Recognition of a Thymidylate Kinase Surface by a Helical Minibinder

The binder covered a surface of thymidylate kinase where helices and loops lay beside the two ends of the enzyme's chain. Nonpolar side chains, charged groups and exposed backbone all contributed to this surface, and the 69-residue minibinder met it mainly through its third helix. All structures and binding effects described here were computed, not measured.

Target sequence: MAAGLFVTFEGVEGAGKSTQVRLLRESLSRSGIAHVFTREPGGTPLGERMRELLIDPAQTMTAEAEVLLFNACRAELVDKIIAPALLERKLVVSDRFWDATLAYQGYGRGLPLSTLLTVSMFAARRLTPDITVLLDIPQTVSQSRLGGRAPDRLEAEDSRFHERVAHGYRDLAAKDPDRFVVLDGSRPPEELAAVILEAVKGRWHA

Starting binder sequence: MSEAEELARRLREAIERALREFRGDPEAQRELRRVARRAAAERTLTDLLKVQAIFDRVYRRALRRRARR

Folding the sequences together gives this model.
């Protein structure tokens, strides 16, 4: 695959990912760096329709169906958006990628990590992130940030599920420290944004 | 030949090609040799798939360095 840089953001809901994605986009625009921003599930017309099913709390599905729908979104996103942008030597940022499948469906739901990795690599045509920013927060902080609004399907899971997901992200980061930038999501957004931009620009220019 | 053995063979060959392709890149040489050692040590399909992911990342990083030169 080409000379572009593929950056992903990961973390449980309420960790501040959307704020940091927005701040990074603004900084890259000011720097004149050609970029593309996207998200999972979604990012393509077909993917956005599948997203509606995946987040709908009224929709039931097996854990296996859930994985396959996420990976269908991923396959479309890689083909239509991510791979072409990387071939054009752009900086691509995705809000979530296959680490989320490992964290949520693997650690959270108990599906075998080897199977999830195999399916994810198939869907992504072996495209892997160059940098993964993990915004990590205590579960108690995460739950308080979400309180008062209607949860999506995954947000509606109990606290033990979300503890397993957070642990899963930390375990994934510990096993691939060269790729992960782990940050305390409770820190001031401006401090986090500066660290993230430095890490991303360092890899972009390296 | 098992799937793991076949993947290990393909990985070894890809790493050898990359080592030749990036002879002028000392960082790529160090990284590719580290990946080669991991590929030689791993036995299961799952662990070899993880090494393949690391190889792909190292390869793309070397391509990026060359594109800037």
């Amino acid at each position: 695959m080409a000379a572009g840089l593929f950056v992903t953001f990961e973390g449980v809901e309420g960790a501040g990912k959307s704020t940091q994605v927005r701040l990074l986009r603004e900084s890259l625009s000011r720097s004149g760096i050609a970029h593309v921003f996207t998200r999972e599930p979604g990012g393509t017309p077909l993917g956005e329709r599948m997203r509606e099913l995946l987040i709908d709390p009224a929709q039931t599905m097996t854990a296996e169906a859930e994985v396959l729908l996420f990976n269908a979104c991923r396959a479309e996103l890689v083909d239509k958006i991510i791979a072409p942008a990387l071939l054009e030597r752009k900086l691509v940022v995705s809000d979530r990628f296959w680490d989320a499948t490992l964290a949520y469906q693997g650690y959270g739901r108990g599906l075998p990590l080897s199977t999830l990795l195999t399916v994810s690599m198939f869907a992504a045509r072996r495209l892997t992130p160059d940098i993964t920013v993990l915004l990590d927060i205590p579960q108690t902080v995460s739950q308080s940030r979400l309180g008062g609004r209607a949860p999506d399907r995954l947000e509606a899971e109990d606290s033990r599920f979300h503890e397993r997901v957070a642990h899963g992200y930390r375990d994934l980061a510990a096993k691939d420290p060269d790729r992960f930038v782990v940050l305390d999501g409770s820190r001031p957004p401006e401090e986090l944004a500066a660290v993230i931009l430095e890490a991303v620009k360092g890899r972009w220019h390296a | 030949m098992s799937e793991a053995e076949e993947l290990a063979r393909r990985l070894r060959e890809a790493i050898e090609r990359a080592l030749r392709e990036f002879r002028g890149d000392p960082e790529a040489q160090r990284e590719l040799r580290r990946v080669a050692r991991r590929a030689a040590a791993e036995r299961t399909l799952t662990d070899l798939l993880k090494v393949q992911a690391i190889f792909d990342r190292v390869y793309r990083r070397a391509l990026r360095r060359r594109a800037r030169r």

In the starting model, the third helix ran from binder T46, beside target S114, past target R126 and D130, to a tail that reached target A206. Each trial mutated the working design, meaning the best-ranked binder up to that point, and was compared with it. Mutations were carried forward only where stated.

1. The mutations D56E and R60H were made together. Binder D56 had formed a salt bridge with target R126, while binder R60 had rested against target M1, hydrogen-bonded to the backbone of G4 and paired with D130. Predicted affinity decreased sharply. The variant could not be placed reliably on the target, so its contacts were unknown. Glutamate lengthened one side chain, and histidine shortened the other and largely removed its charge; either could have upset the pairing.

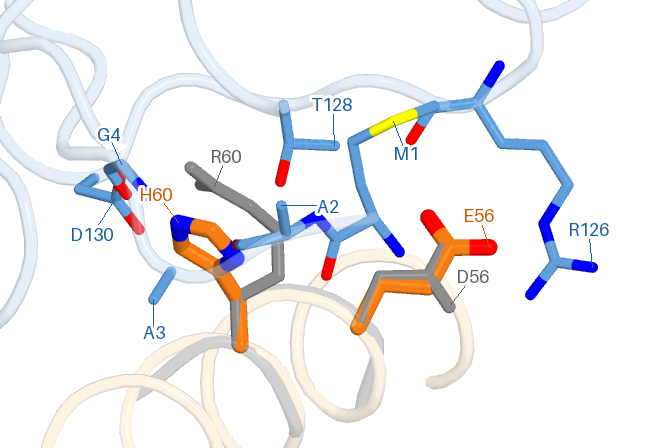
R60H and D56E laid onto the earlier design's pose near target G4, R126 and D130, with old side chains in gray, new ones in orange and target residues in blue. Throughout, dashed lines are the polar contacts of just the one model drawn; only those that persist from model to model count as bonds in the text.

2. R60F alone put an aromatic ring in place of the arginine that had engaged target M1, G4 and D130. The variant ranked far worse, and no dependable binding arrangement emerged. Phenylalanine offered bulk but neither a positive charge nor a side-chain hydrogen-bond donor, which suggested that the arginine's polar contacts mattered here.

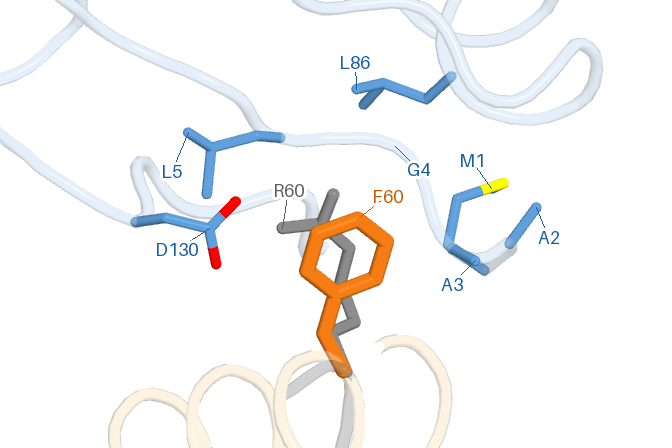
R60F superimposed on the earlier design's pose, with target M1, G4, L86 and D130.

3. R61K exchanged one basic residue for another. Binder R61 had formed a salt bridge with target D178 while lying near the like charge of target R203. Predicted affinity increased greatly, and the mutation entered the working design. K61 remained near R203 and did not pair with D178, which instead formed a salt bridge with R34 on the binder's second helix. Since the like-charge contact persisted, the benefit may have come from this change of partners, which recruited another helix to the interface.

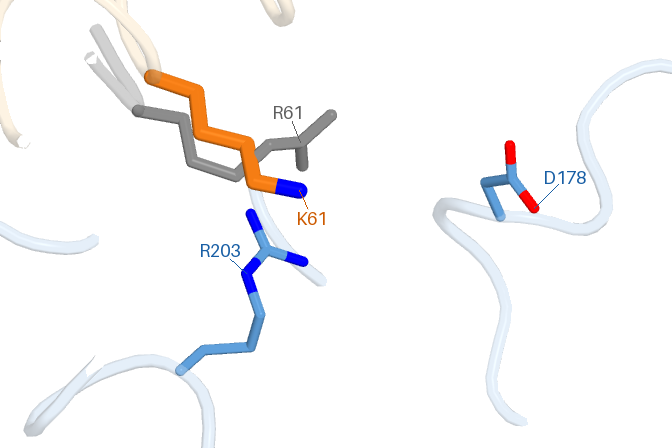
R61K beside target D178 and R203.

4. Q52E was combined with R60K. Binder Q52 had leaned on target R126, and binder R60 had joined target M1, G4 and D130. The pair was expected to hurt binding severely. With the binder's placement uncertain, no new contacts could be assigned. Lysine kept the charge but lacked arginine's broad hydrogen-bonding group, a possible explanation that could not be separated from the effect of the new glutamate.

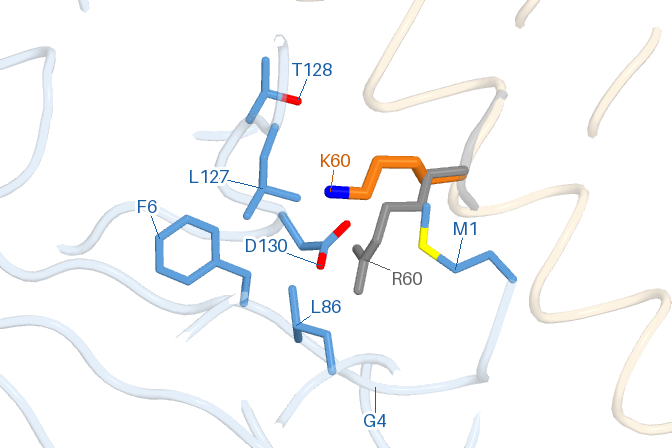
R60K laid onto the earlier design's pose, among target M1, G4, L127 and D130.

5. A53S added a hydroxyl to a small third-helix residue that had only grazed target W98, M121 and T128. This design ranked far worse. The serine stayed in marginal contact with M121 and T128; elsewhere, binder T46 lost its packing against target L113, and binder R68 gained contact with target A206. Burying a hydroxyl without a good partner may have been costly, although these modest contact changes did not explain the size of the decline.

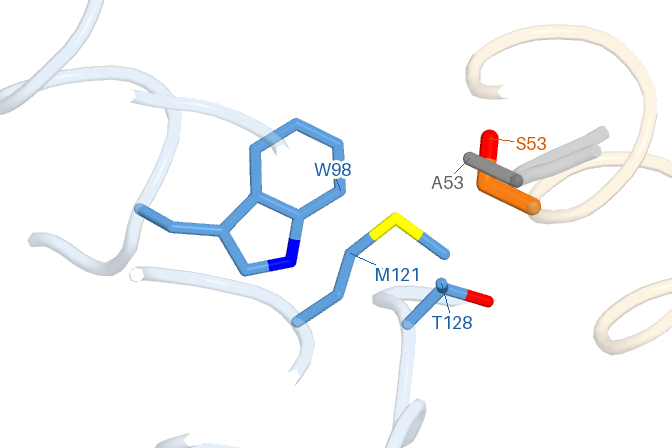
A53S with target W98, M121 and T128.

6. D56N neutralized the aspartate that had lain against target R126 and formed a salt bridge with it. Predicted affinity decreased. The asparagine still touched R126 and hydrogen-bonded to both its side chain and its backbone. Binder R57 gained a backbone hydrogen bond to target T128, but binder Q52 lost contact with R126. In this setting, the new bonds apparently did not repay the lost charge pairing and neighboring packing.

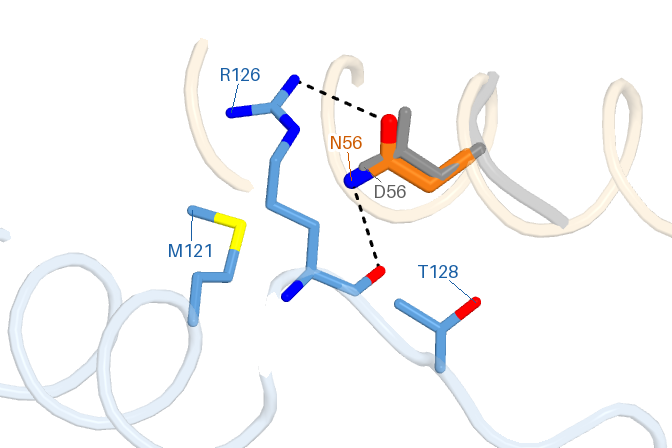
D56N with target M121, R126 and T128.

7. L45R introduced a long, charged side chain near the start of the third helix, where leucine had rested on target S114. The mutation was expected to hurt greatly. The model gave no trustworthy position for the binder, so the cause remained uncertain; arginine may have been too long or too polar for the space that leucine had filled.

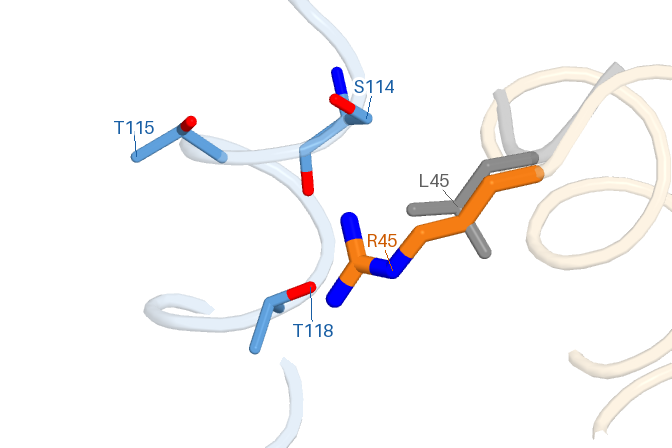
L45R superimposed on the earlier design's pose, near target S114, T115 and T118.

8. R60S substituted a small polar residue for the arginine that had spanned target M1, G4 and D130. Predicted affinity fell steeply, and the complex had no well-defined arrangement. Serine could donate a hydrogen bond, but it was uncharged and probably too short to link the G4 backbone with D130.

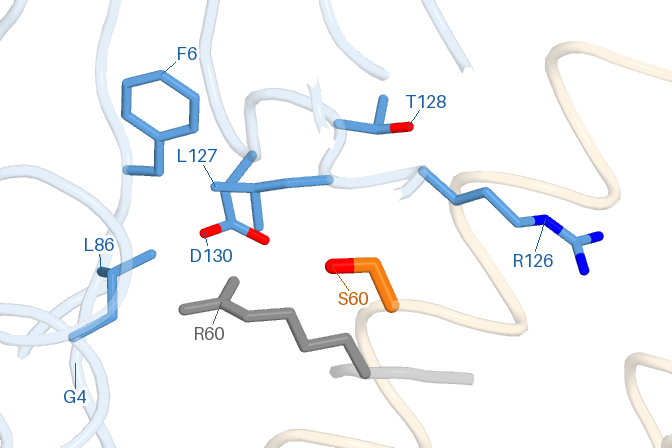
R60S with target G4, L127, T128 and D130.

9. R34H and A53Y altered the second and third helices together. Binder R34 had paired with target D178, and binder A53 had lightly brushed target W98, M121 and T128. The combination ranked far worse and yielded no reliable model of the complex. Histidine may have weakened the charge pairing, or tyrosine may have crowded the closely approaching helix, but the trial could not distinguish these causes.

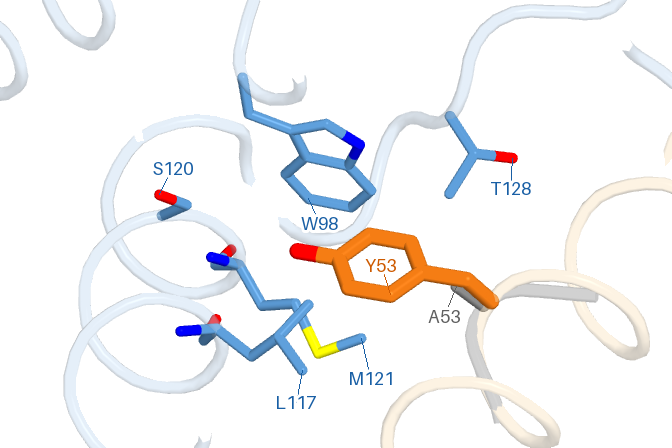
A53Y laid onto the earlier design's pose, near target W98, L117, M121 and T128.

10. K50F and Q52L made two third-helix positions nonpolar. Binder K50 had only skimmed target Y107, L117, L172 and K175, while binder Q52 had lain against target R126. Together they were expected to help greatly, and both joined R61K in the working design. F50 nestled among target L102, L113, L117, L172 and K175, and L52 touched M121 as well as R126. Among other shifts, binder A53 gained a backbone hydrogen bond to target T128, whereas binder T46 lost a hydrogen bond to the backbone of target S114 and binder R64 lost a salt bridge with target D130. Burial of the leucine-rich patch and the methionine probably drove the gain, though neither mutation was tested alone.

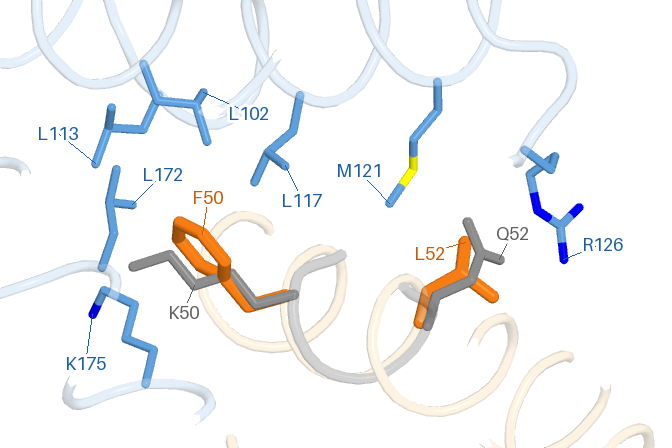
K50F and Q52L with target L102, L113, L117, M121, R126, L172 and K175.

11. T46D was paired with I54Q. Binder T46 had contacted target L113, and binder I54 had rested against target D176. A large decrease in predicted affinity followed. D46 lay against target S114 instead, hydrogen-bonding to its side chain and backbone, while Q54 scarcely reached D176. Both mutations traded nonpolar surface for polar groups, and the added hydrogen bonds may have been too little compensation for lost packing and the cost of shedding water. Their separate effects were unknown.

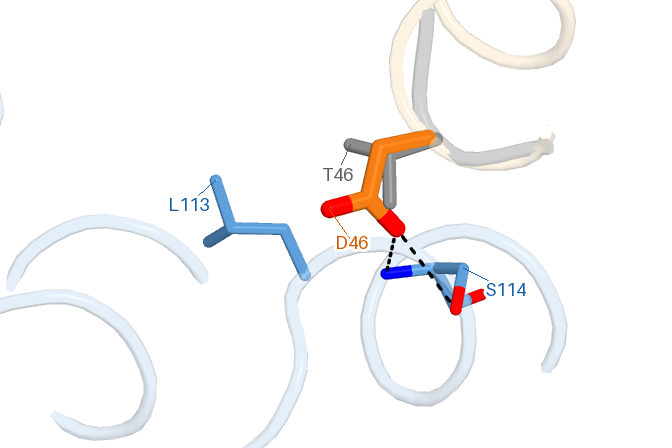
T46D beside target L113 and S114.

12. R34K replaced the second-helix arginine that had formed a salt bridge with target D178. Predicted affinity was essentially unchanged, and the working design kept R34. Lysine made the same salt bridge, and binder R68 gained a hydrogen bond to the backbone of target W204. Either basic side chain appeared able to serve as the partner of D178.

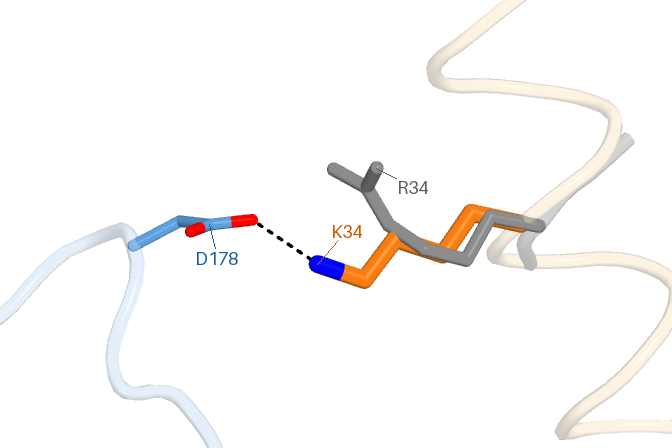
R34K beside target D178.

13. R68Y changed a residue in the binder's tail that had touched target A206 and hydrogen-bonded to its backbone. The variant ranked about the same and was not retained. Tyrosine lay against target A3 and R89 and bonded to the A3 backbone. Binder R64 gave up its hydrogen bonds to the backbone of target A3 and W204 but gained a salt bridge with D130, and binder L63 reached target A2. Gains and losses around the tail seemed to offset one another.

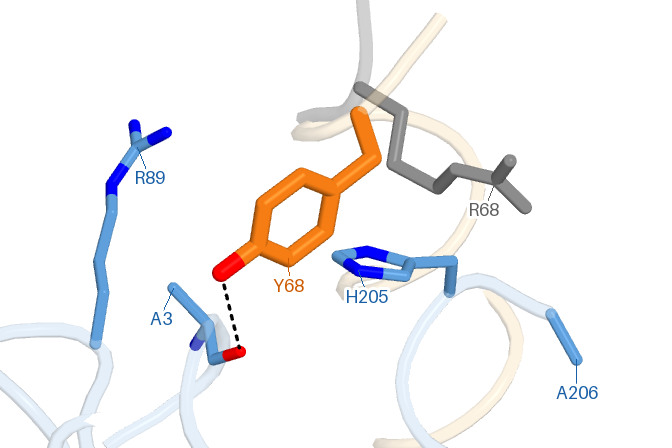
R68Y with target A3, R89, H205 and A206.

14. I54R and R64F were introduced together. Binder I54 had abutted target D176; binder R64 had touched target A3 and hydrogen-bonded to the backbone of A3, G4 and W204. The result ranked far worse. R54 formed a salt bridge with D176, but F64 retained only the packing against A3. Binder A53 and R57 also lost contacts with target T128, and binder R60 lost its bond to target G4. The weakened network of backbone hydrogen bonds plausibly outweighed the new salt bridge, although either mutation could have contributed.

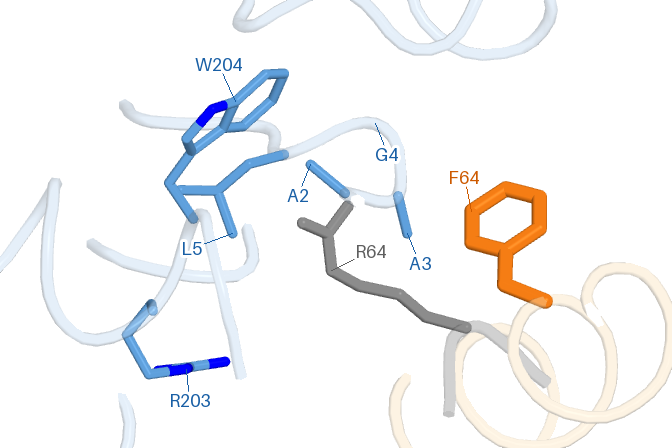
R64F with target A3, G4, R203 and W204.

15. D56N was made again, now in a design carrying F50 and L52. As before, the aspartate had lain against target R126 and paired with its charge. This time predicted affinity held about level, and D56 stayed in the working design. Asparagine again hydrogen-bonded to the side chain and backbone of R126. Binder L52 lost contact with that residue, while binder L49 gained contact with target M121, and binder R60 and R64 rearranged their contacts with the target's amino terminus. The more extensive nonpolar interface may have made the salt bridge less important than in trial 6.

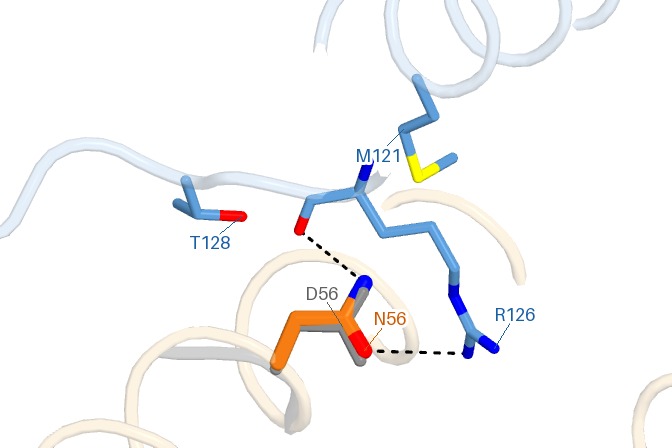
D56N near target M121, R126 and T128.

16. R60H was combined with R64Y. Binder R60 had touched target A2 and L127, bonded to the G4 backbone and paired with D130; binder R64 had bonded to the backbone of target A3, G4 and W204. The pair was expected to hurt binding. H60 hydrogen-bonded to D130 and the A2 backbone, and Y64 lay against A3 and G4 while keeping a bond to W204. Farther away, binder D47 lost its salt bridge with target K175, and binder A53 lost contacts with target W98 and T128. The polar rings apparently replaced only part of what the arginines had supplied, though their individual costs were unresolved.

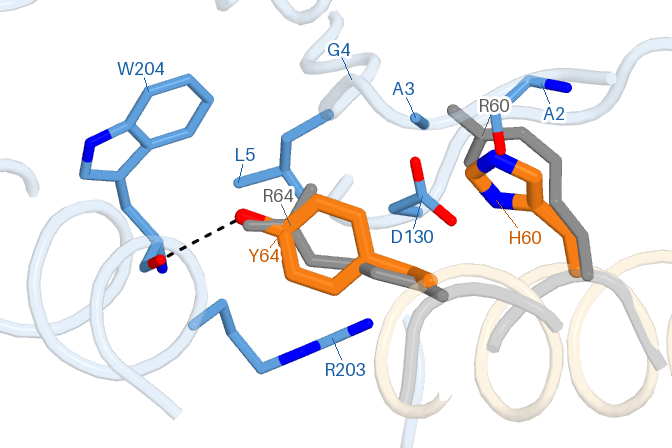
R60H and R64Y with target A2, A3, G4, D130 and W204.

The best design overall carried K50F, Q52L and R61K. It ranked far better than the starting binder, and its interface was predicted with confidence.

Final binder sequence: MSEAEELARRLREAIERALREFRGDPEAQRELRRVARRAAAERTLTDLLFVLAIFDRVYRKALRRRARR

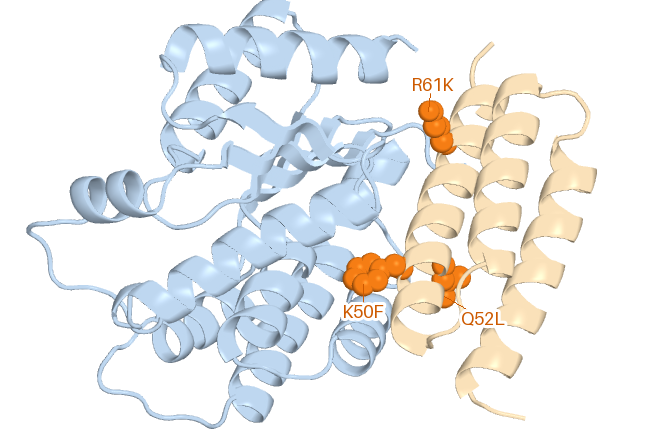
The whole final complex, with the target in pale blue, the binder in pale orange and the side chains of K50F, Q52L and R61K as orange spheres.

The predictions favored a helix with nonpolar packing toward one end and polar recognition toward the other. At the nonpolar end, they preferred the combination of an aromatic residue at binder position 50, against target L102, L113, L117 and L172, and leucine at 52, against target M121 and R126. At the polar end, they favored arginine at 60 to link target D130 with the G4 backbone; every variant lacking it ranked worse. Arginine at 64 also appeared useful for its bonds to the target backbone, although it was changed only alongside other residues. Lysine was preferred to arginine at 61, with either basic residue at 34 pairing with target D178.

The predictions disfavored arginine at binder position 45 and even a small hydroxyl at 53, where alanine remained the best choice tried. Paired mutations also argued, less directly, against bulk at 53 and against greater polarity at 46 and 54. Position 68 tolerated tyrosine, whereas aspartate remained the safer choice at 56, since asparagine matched its predicted affinity only once the nonpolar contacts had been extended.